The target is a polysaccharide biosynthesis enzyme WcbI domain-containing protein from Mycobacteriales.

Target sequence: MRTSDEELVDGRTRHYGEFYGVVEAPRNDDRKILVVWGNCQAEALRIVLSSSPDLPFRTVRVPPVHELESADMARVEDLTSSAAIIVSQPVRTGYRGFPIGTSDLADLAPSASVIVWPVIRYGGLFPFQVIARHPAQPSAVPAAVPYHDLRTALAVVAGRDRFDEWDVDIAAERIREAAQWSVDQLAVRERRHCDVRISDTLLDLGADAAHTINHPGNRVLLALGGRILDSLGASAPVPPSRDLLGNIRAPLEDG

Starting minibinder: MSRFARRASALLQFLILMLRFSPHYSDELIDALMKLIRAIQSHEMSYSEIKSSFEEFLQQFRKDNDDDDYFFDDIFIIFILLFGDDDDD

Here is the predicted structure of the unmutated complex.
């Protein structure tokens, strides 16, 4: 029977190779670690921050917090305890029954500076999307459910002979109200939890603000990264050559 | 029952169905939604009253369920979009 390390390493483990200890840290880079922590947006922000030419910290690609499992906790502790800066979305204490919340990480690294940034959610460009996760497959890519399919489901719940009640044109005023609501909710969350805010930029960016309701565009990520880097005294980020969240790939695992 | 009340009731019933397969599920959450649905169905509520009641529900349960899942915001955006003016009905 084969016992090689390559046979035991799947594509997800290689994708996060330094986090899982299957890829060595760079030998000629002794900078202290800046950890970027959160949902799928965290990797995009890590790339933006790392583009700063004088950032005095090294970053490590880490899995999104909703994909972490009990086997990962020793790696989280190792990474966190060595961090000089934690750049974290607000993640509640004991999230999913693990010590992976923002305060949990801060407790593991009491000397680290903590910068809290928001989960960026903006419905102004995609008013007909709902994101749902299957509870048995929490790491699966969330499906965007088109409004037409939701209208059909709602009509079925209300009764089969009422389908035409849901086939209405959406007024531009309602679209504007929904966009403003989305920005207002982000601003409330920012005021409550965050050290760095970005909600002030979303309406003015128009089509550039997001690719989906939970995938901000590069201009939002660059503005956010710029504000974080400014607070660290580092140079502005370099615009990436491609949309960082325009084509999201989730690790594909069995259930 | 008004067109708005039927739409709001149907949206909230759909939310209950989605919540049964969600990590946000709790009997308390479902009971609160069922009370809101019954209030809408038994009393003619305006768009503004239904919107305010649903917003208060979200603020109560968002506080209890923490910030890691914005599913409720998505549902409220759909609520805003689905309600036209009463005068258009």
């Amino acid at each position: 029977m084969r016992t090689s390390d390559e046979e035991l390493v799947d594509g997800r483990t290689r994708h996060y190779g330094e986090f899982y200890g299957v890829v060595e840290a760079p030998r000629n880079d002794d900078r202290k670690i800046l950890v970027v922590w959160g949902n799928c947006q965290a990797e995009a922000l890590r790339i933006v921050l790392s583009s700063s030419p004088d950032l005095p910290f090294r970053t490590v690609r880490v899995p999104p917090v909703h994909e972490l499992e009990s086997a990962d906790m020793a790696r989280v502790e190792d990474l966190t305890s060595s961090a000089a800066i934690i750049v974290s979305q607000p993640v509640r204490t004991g999230y999913r029954g693990f010590p992976i919340g923002t305060s949990d990480l801060a407790d593991l690294a009491p000397s680290a500076s903590v910068i809290v940034w928001p989960v960026i959610r903006y419905g102004g460009l995609f008013p007909f999307q709902v994101i749902a996760r299957h509870p048995a497959q929490p790491s699966a890519v969330p499906a965007a459910v088109p409004y037409h399919d939701l209208r059909t489901a709602l009509a079925v719940v209300a009764g089969r002979d009422r389908f035409d009640e849901w086939d209405v044109d959406i007024a531009a005023e309602r679209i504007r109200e929904a966009a403003q609501w989305s920005v207002d909710q982000l601003a409330v969350r920012e005021r409550r939890h965050c050290d760095v805010r970005i909600s002030d930029t979303l309406l003015d960016l128009g089509a550039d603000a997001a690719h989906t309701i939970n995938h901000p565009g590069n201009r939002v990520l660059l503005a956010l990264g710029g504000r974080i880097l400014d607070s660290l005294g580092a140079s502005a980020p370099v615009p990436p050559s491609r949309d960082l969240l325009g084509n999201i790939r989730a690790p594909l695992e069995d259930g | 029952m008004s067109r708005f009340a039927r739409r709001a009731s149907a949206l909230l019933q759909f939310l209950i169905l989605m919540l049964r397969f969600s990590p946000h599920y709790s009997d308390e959450l479902i009971d609160a939604l069922m009370k809101l649905i019954r209030a809408i169905q038994s009393h003619e509520m305006s768009y503004s009253e239904i919107k305010s009641s649903f917003e208060e529900f979200l603020q109560q349960f968002r506080k209890d369920n923490d910030d890691d899942d914005y599913f409720f915001d998505d549902i409220f955006i759909i609520f805003i979009l689905l309600f036209g003016d009463d005068d258009d009905d």

All structures and binding outcomes here are predicted, not measured.

## Candidate 1

What do L11P and E55D do to the starting design?

Prediction: They are expected to hurt. Binder Leu11 originally packs against target Leu154, and Glu55 against target Trp181; the new binder cannot be placed reliably. Proline may disrupt helix 1, and aspartate has less reach than glutamate. The starting design remains the current lead.

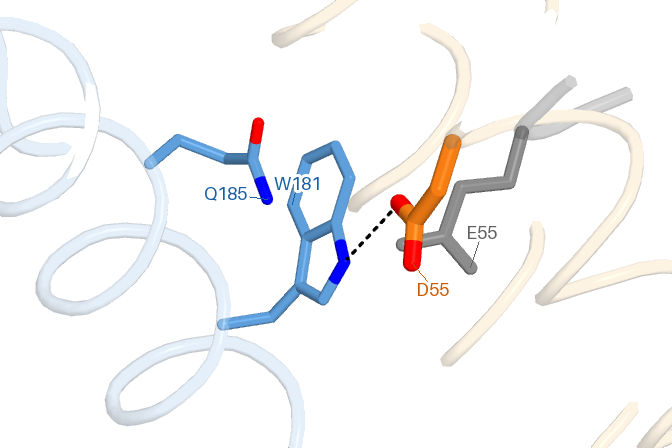
E55D near target Trp181 and Gln185, with the old side chain gray, the new one orange and target residues blue. Here and below, any dashes link polar atoms that lie close in one sampled model; only those that persist from model to model count as bonds in the text.

## Candidate 2

How do F14D, E55G and D66S fare?

Prediction: The candidate comes out behind and is dropped. In the lead, Phe14 covers target Leu150, Ala153 and Leu154, while Glu55 meets target Trp181 and Asp66 target Arg92. No dependable pose emerges, plausibly because aspartate brings charge to a nonpolar patch and glycine removes a side chain.

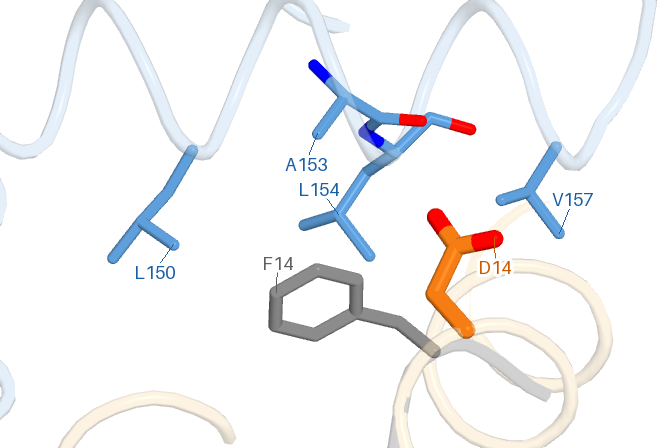
F14D overlaid on the lead's pose, beside target Leu150, Ala153, Leu154 and Val157.

## Candidate 3

What follows from R6K, D74W and I77Y?

Prediction: The combination is computed to be unfavorable and is discarded. The lead's Arg6 and Asp74 form salt bridges with target Glu165 and Arg121, and its Ile77 rests against target Trp181 and Ser182. The binding mode becomes uncertain, perhaps because two bulky rings crowd helix 4's contact face.

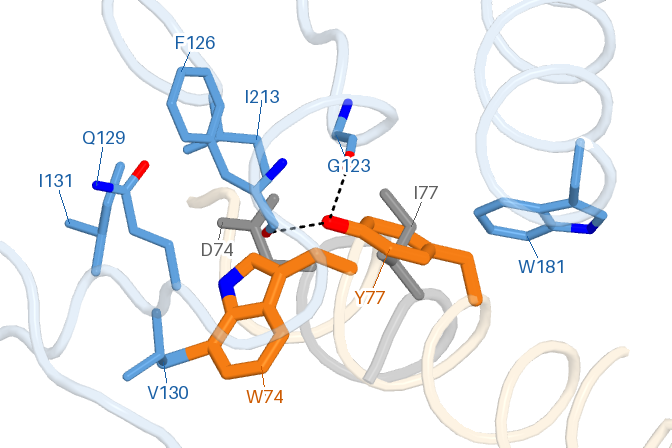
I77Y and D74W with target Gly123, Phe126, Gln129 and Trp181.

## Candidate 4

What happens with Y70W, I78Y and I80V?

Prediction: These replacements are expected to hurt, so the lead stands. Its Tyr70 lies against target Val119, Arg121 and Arg189, Ile78 against Leu150, and Ile80 against Glu177, Ala178 and Trp181. The candidate finds no convincing fit. Larger rings may lack room, while valine may leave a gap.

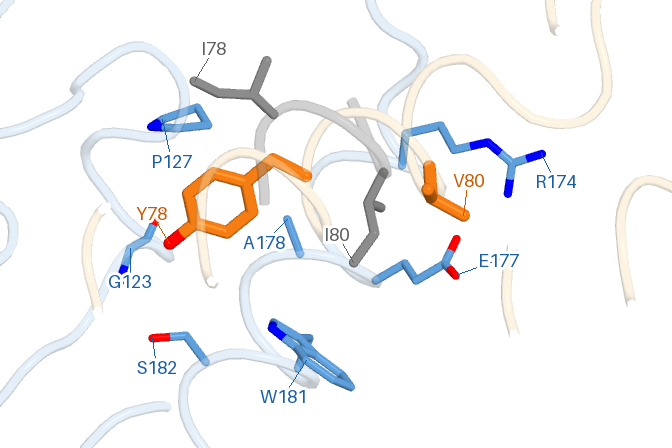
I78Y and I80V overlaid on the lead's pose, near target Pro127, Ala178 and Trp181.

## Candidate 5

Where do R3S and Y47S leave the design?

Prediction: It falls behind, and neither is kept. Binder Arg3 only grazes target Glu165 and Val168, but Tyr47 hydrogen-bonds to target Glu177. Serine is probably too short to preserve that bond, though the unreliable pose leaves the cause open.

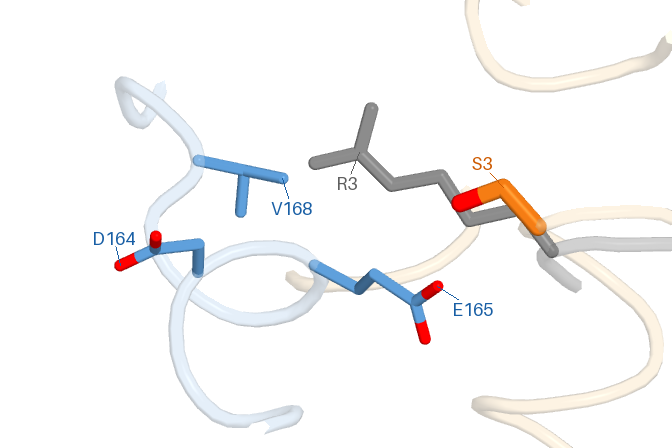
R3S near target Asp164, Glu165 and Val168.

## Candidate 6

What do F21L, E49Q, I78A and L81V do together?

Prediction: This candidate comes out far ahead and becomes the current lead. Ala78 gives up isoleucine's packing on target Leu150 for a backbone hydrogen bond with Pro127. Val81 keeps target Pro127 but trades Ile175 and Ala178 for Phe128 and Ile170, and binder Ile77 gains target Gly123. Smaller side chains may let helix 4 sit closer.

Leu21 loosens its contact with target Pro135, which binder Pro23 picks up. Position 49 has no consistent partner either way. No single replacement can take the credit.

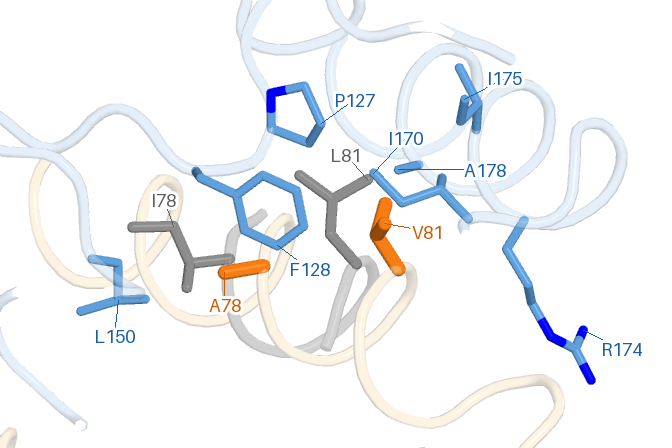
L81V and I78A with target Pro127, Phe128, Leu150 and Ile170.

## Candidate 7

What is the effect of D73K and I75N?

Prediction: The pair is computed to be strongly unfavorable and is dropped. The lead's Asp73 touches target Trp181 and Gln185 and forms a salt bridge with Arg189, while its Ile75 packs on target Leu150. Charge reversal beside arginine and a polar amide against leucine could each explain the loss of a reliable pose.

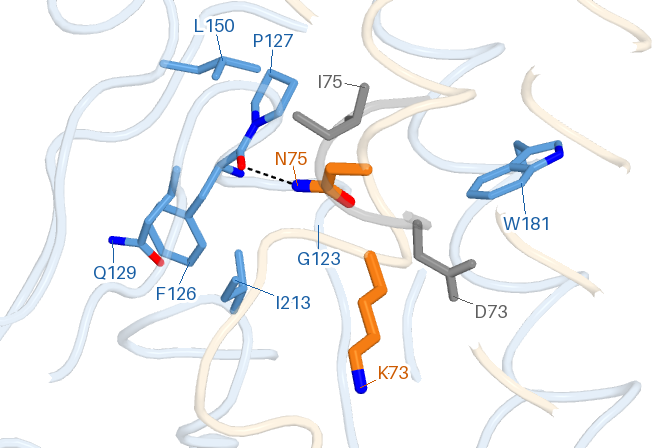
I75N and D73K with target Pro127, Leu150 and Trp181.

## Candidate 8

How do L11I, D73E and D74Q compare?

Prediction: They come out about level with the current lead, which stays. Ile11 keeps target Leu154 and exchanges Leu150 for Trp166. Glu73 preserves the salt bridge with target Arg189. Gln74 loses the one with target Arg121 but hydrogen-bonds to the backbone of Phe126, Pro127 and Gln129. Gains and losses may cancel.

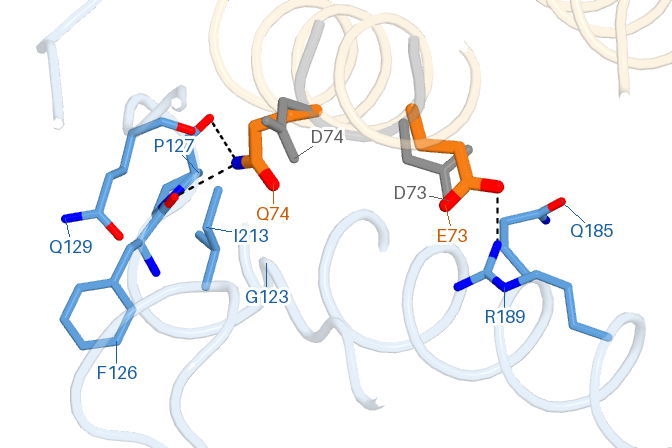
D74Q and D73E with target Phe126, Gln129, Gln185 and Arg189.

## Candidate 9

What about D67E with D74Q?

Prediction: The pair is expected to help, and both are carried forward. Gln74 again leaves target Arg121, bonding to the backbone of Phe126 and Gln129 and packing on Ile213. Its amide can donate hydrogen bonds, which charged aspartate cannot. Position 67, previously just brushing target Tyr95, takes over the Arg121 salt bridge as glutamate. This handover may explain the gain, despite binder Pro23 and Ala78 losing their recently gained contacts.

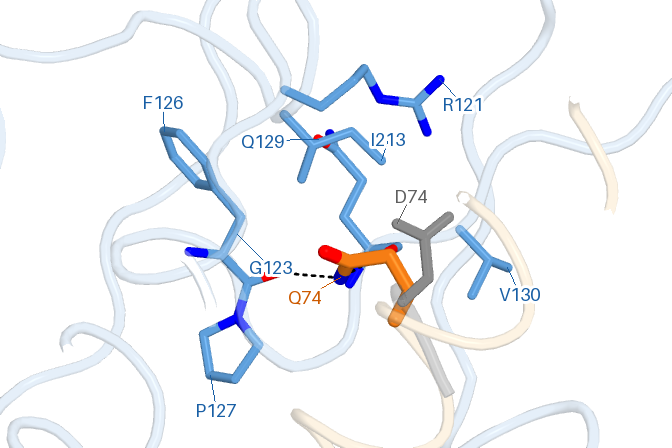
D74Q with target Arg121, Phe126, Gln129 and Ile213.

## Candidate 10

What comes of L17M, D64N, N65Y and I77V?

Prediction: The set comes out behind and is not kept. Met17 packs more fully on target Val157, but neutral Asn64 loses aspartate's salt bridge with target Arg192 and hydrogen bond to His193. Tyr65 leaves target Pro90. Val77, one carbon smaller, holds target Pro127 and Trp181 but loses Gly123 and Ser182. These losses probably outweigh the added packing.

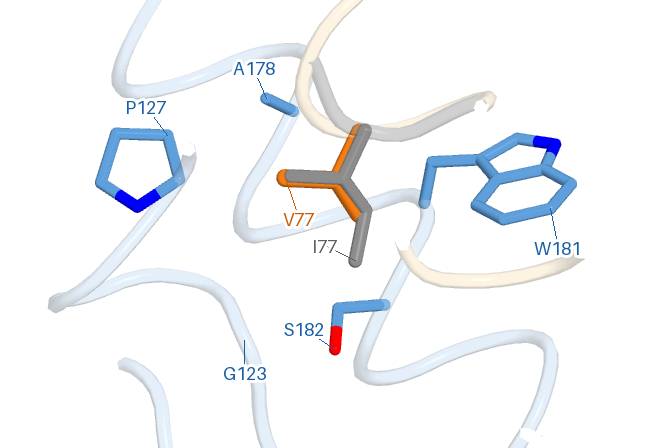
I77V with target Gly123, Pro127, Trp181 and Ser182.

## Candidate 11

How does the binder respond to K51M, R62Y and F76L?

Prediction: They are expected to hurt badly, and the lead is unchanged. Uncharged Met51 forfeits lysine's salt bridge with target Glu177. Tyr62 escapes a like-charge encounter with target Arg189 but loses arginine's hydrogen bond to Gln185. Leu76 still packs on target Trp181. Binder Asp64 also loses its bridge to target Arg192, so missing polar links are a likely cause.

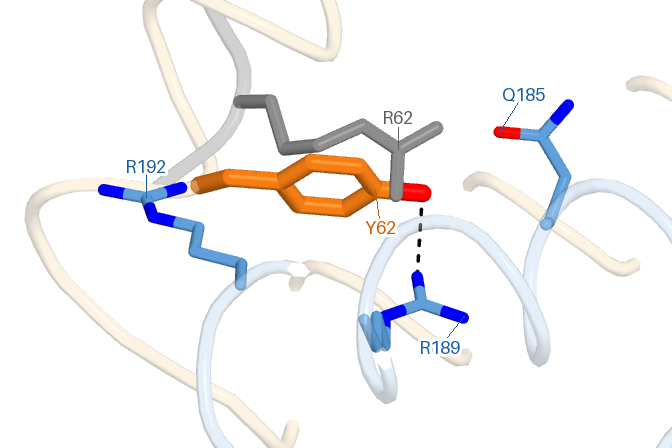
R62Y near target Gln185, Arg189 and Arg192.

## Candidate 12

What do L29V, Y70R and D86G bring?

Prediction: The trio is computed to be favorable, giving a new lead. Binder positions 29 and 86 make no lasting target contact, before or after. Arg70 keeps tyrosine's contact with target Arg121 and exchanges Val119 and Arg189 for Ile131. Binder Asp66 now packs on target Val119 and takes over the Arg121 salt bridge from Glu67. This rearrangement may help, but Arg70 also approaches positively charged target Arg133, so the contacts explain the gain only partly.

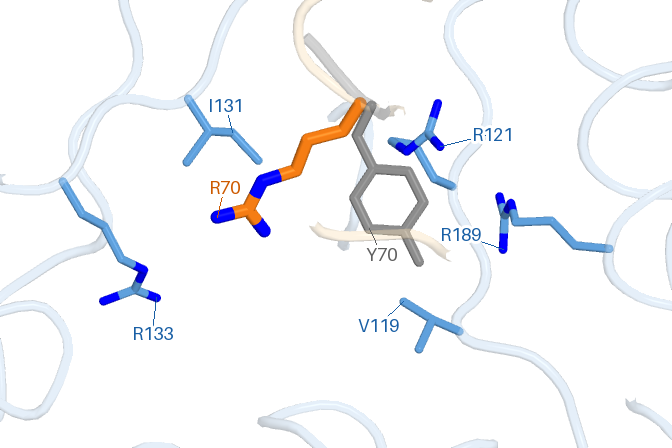
Y70R with target Val119, Arg121, Ile131 and Arg133.

## Candidate 13

What results from F4R, R7A and L82M?

Prediction: The candidate comes out ahead, and all three are kept. Arg4 hydrogen-bonds to the backbone of target Asp169, where phenylalanine had no steady partner. Ala7 loses arginine's backbone bond to target Glu165 but packs against it and Trp166. Met82 retains target Phe128 and Trp166 while releasing Val168, which binder Arg3 picks up. Binder Ala10 gains target Phe163 and Leu11 loses target Leu154, suggesting that helix 1 settles differently.

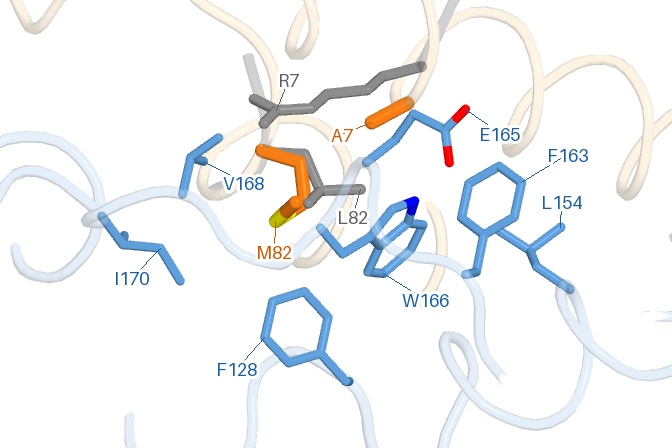
L82M and R7A with target Phe128, Glu165, Trp166 and Val168.

## Candidate 14

How do E55N, D66P and D88R fare?

Prediction: The candidate falls far behind and is discarded. Asn55 only skims target Trp181, where glutamate both packed and hydrogen-bonded. Pro66 loses target Val119 and the Arg121 salt bridge, while position 88 stays without a regular partner. Binder Asp64 also lets go of target Arg192 and His193, perhaps because proline reshapes the start of helix 4.

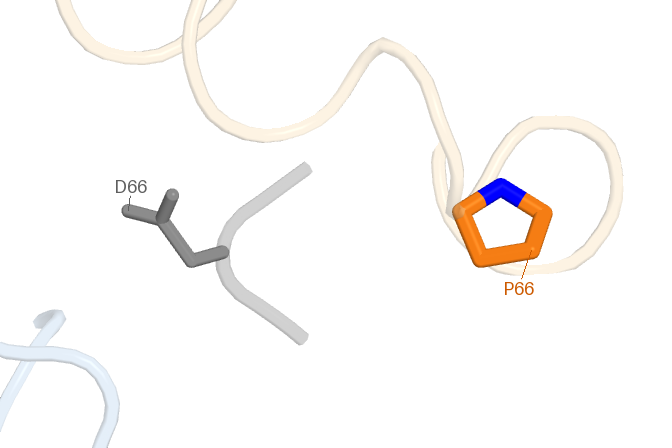
D66P, with the previous binder overlaid on the new pose and no target residue near enough to draw.

## What the target wants

Candidate 13 is the best design overall, with a confidently modelled interface, and comes out far ahead of the start in the prediction.

Final sequence: MSRRARAASALLQFLILMLRLSPHYSDEVIDALMKLIRAIQSHEMSYSQIKSSFEEFLQQFRKDNDEDDRFFDQIFIAFIVMFGDGDDD

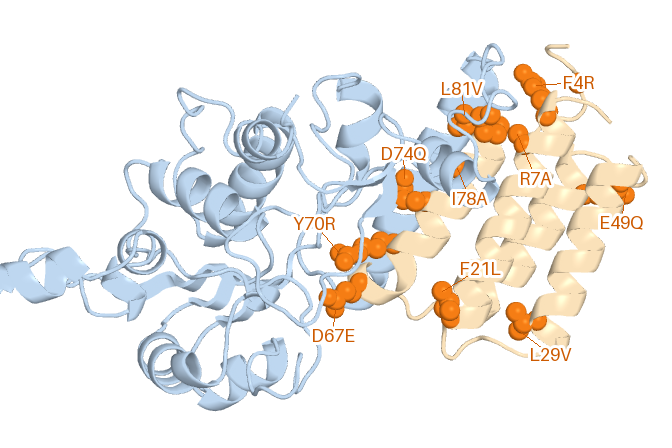
The final complex, with the target pale blue, the binder pale orange and changed side chains as orange spheres.

The predictions favor a closely fitted nonpolar face on helix 4. Binder Phe76, Ile77 and Ile80 pack around target Trp181, Ile75 meets target Leu150, and small Ala78 and Val81 join Met82 at target Phe128. On helix 1, Phe14 covers the patch around target Leu154, with alanines at 7 and 10 against target Trp166 and Phe163.

Around this core, they favor acids at binder positions 64, 66, 67 and 73, facing target Arg192, Arg121 and Arg92. Binder Gln74 and Arg4 supply hydrogen bonds to the target backbone, and Arg70 lies along target Ile131. Binder Tyr47 and Lys51 hold target Glu177, Arg6 pairs with Glu165, and Glu55 reaches Trp181.

The predictions disfavor candidates with bulky rings at binder positions 74, 77 or 78, polar groups at 14 or 75, a shorter side chain at 55, proline at 11 or 66, or a lost or reversed charge at 51, 64 or 73. Every replacement was tried alongside others, so these preferences remain inferences.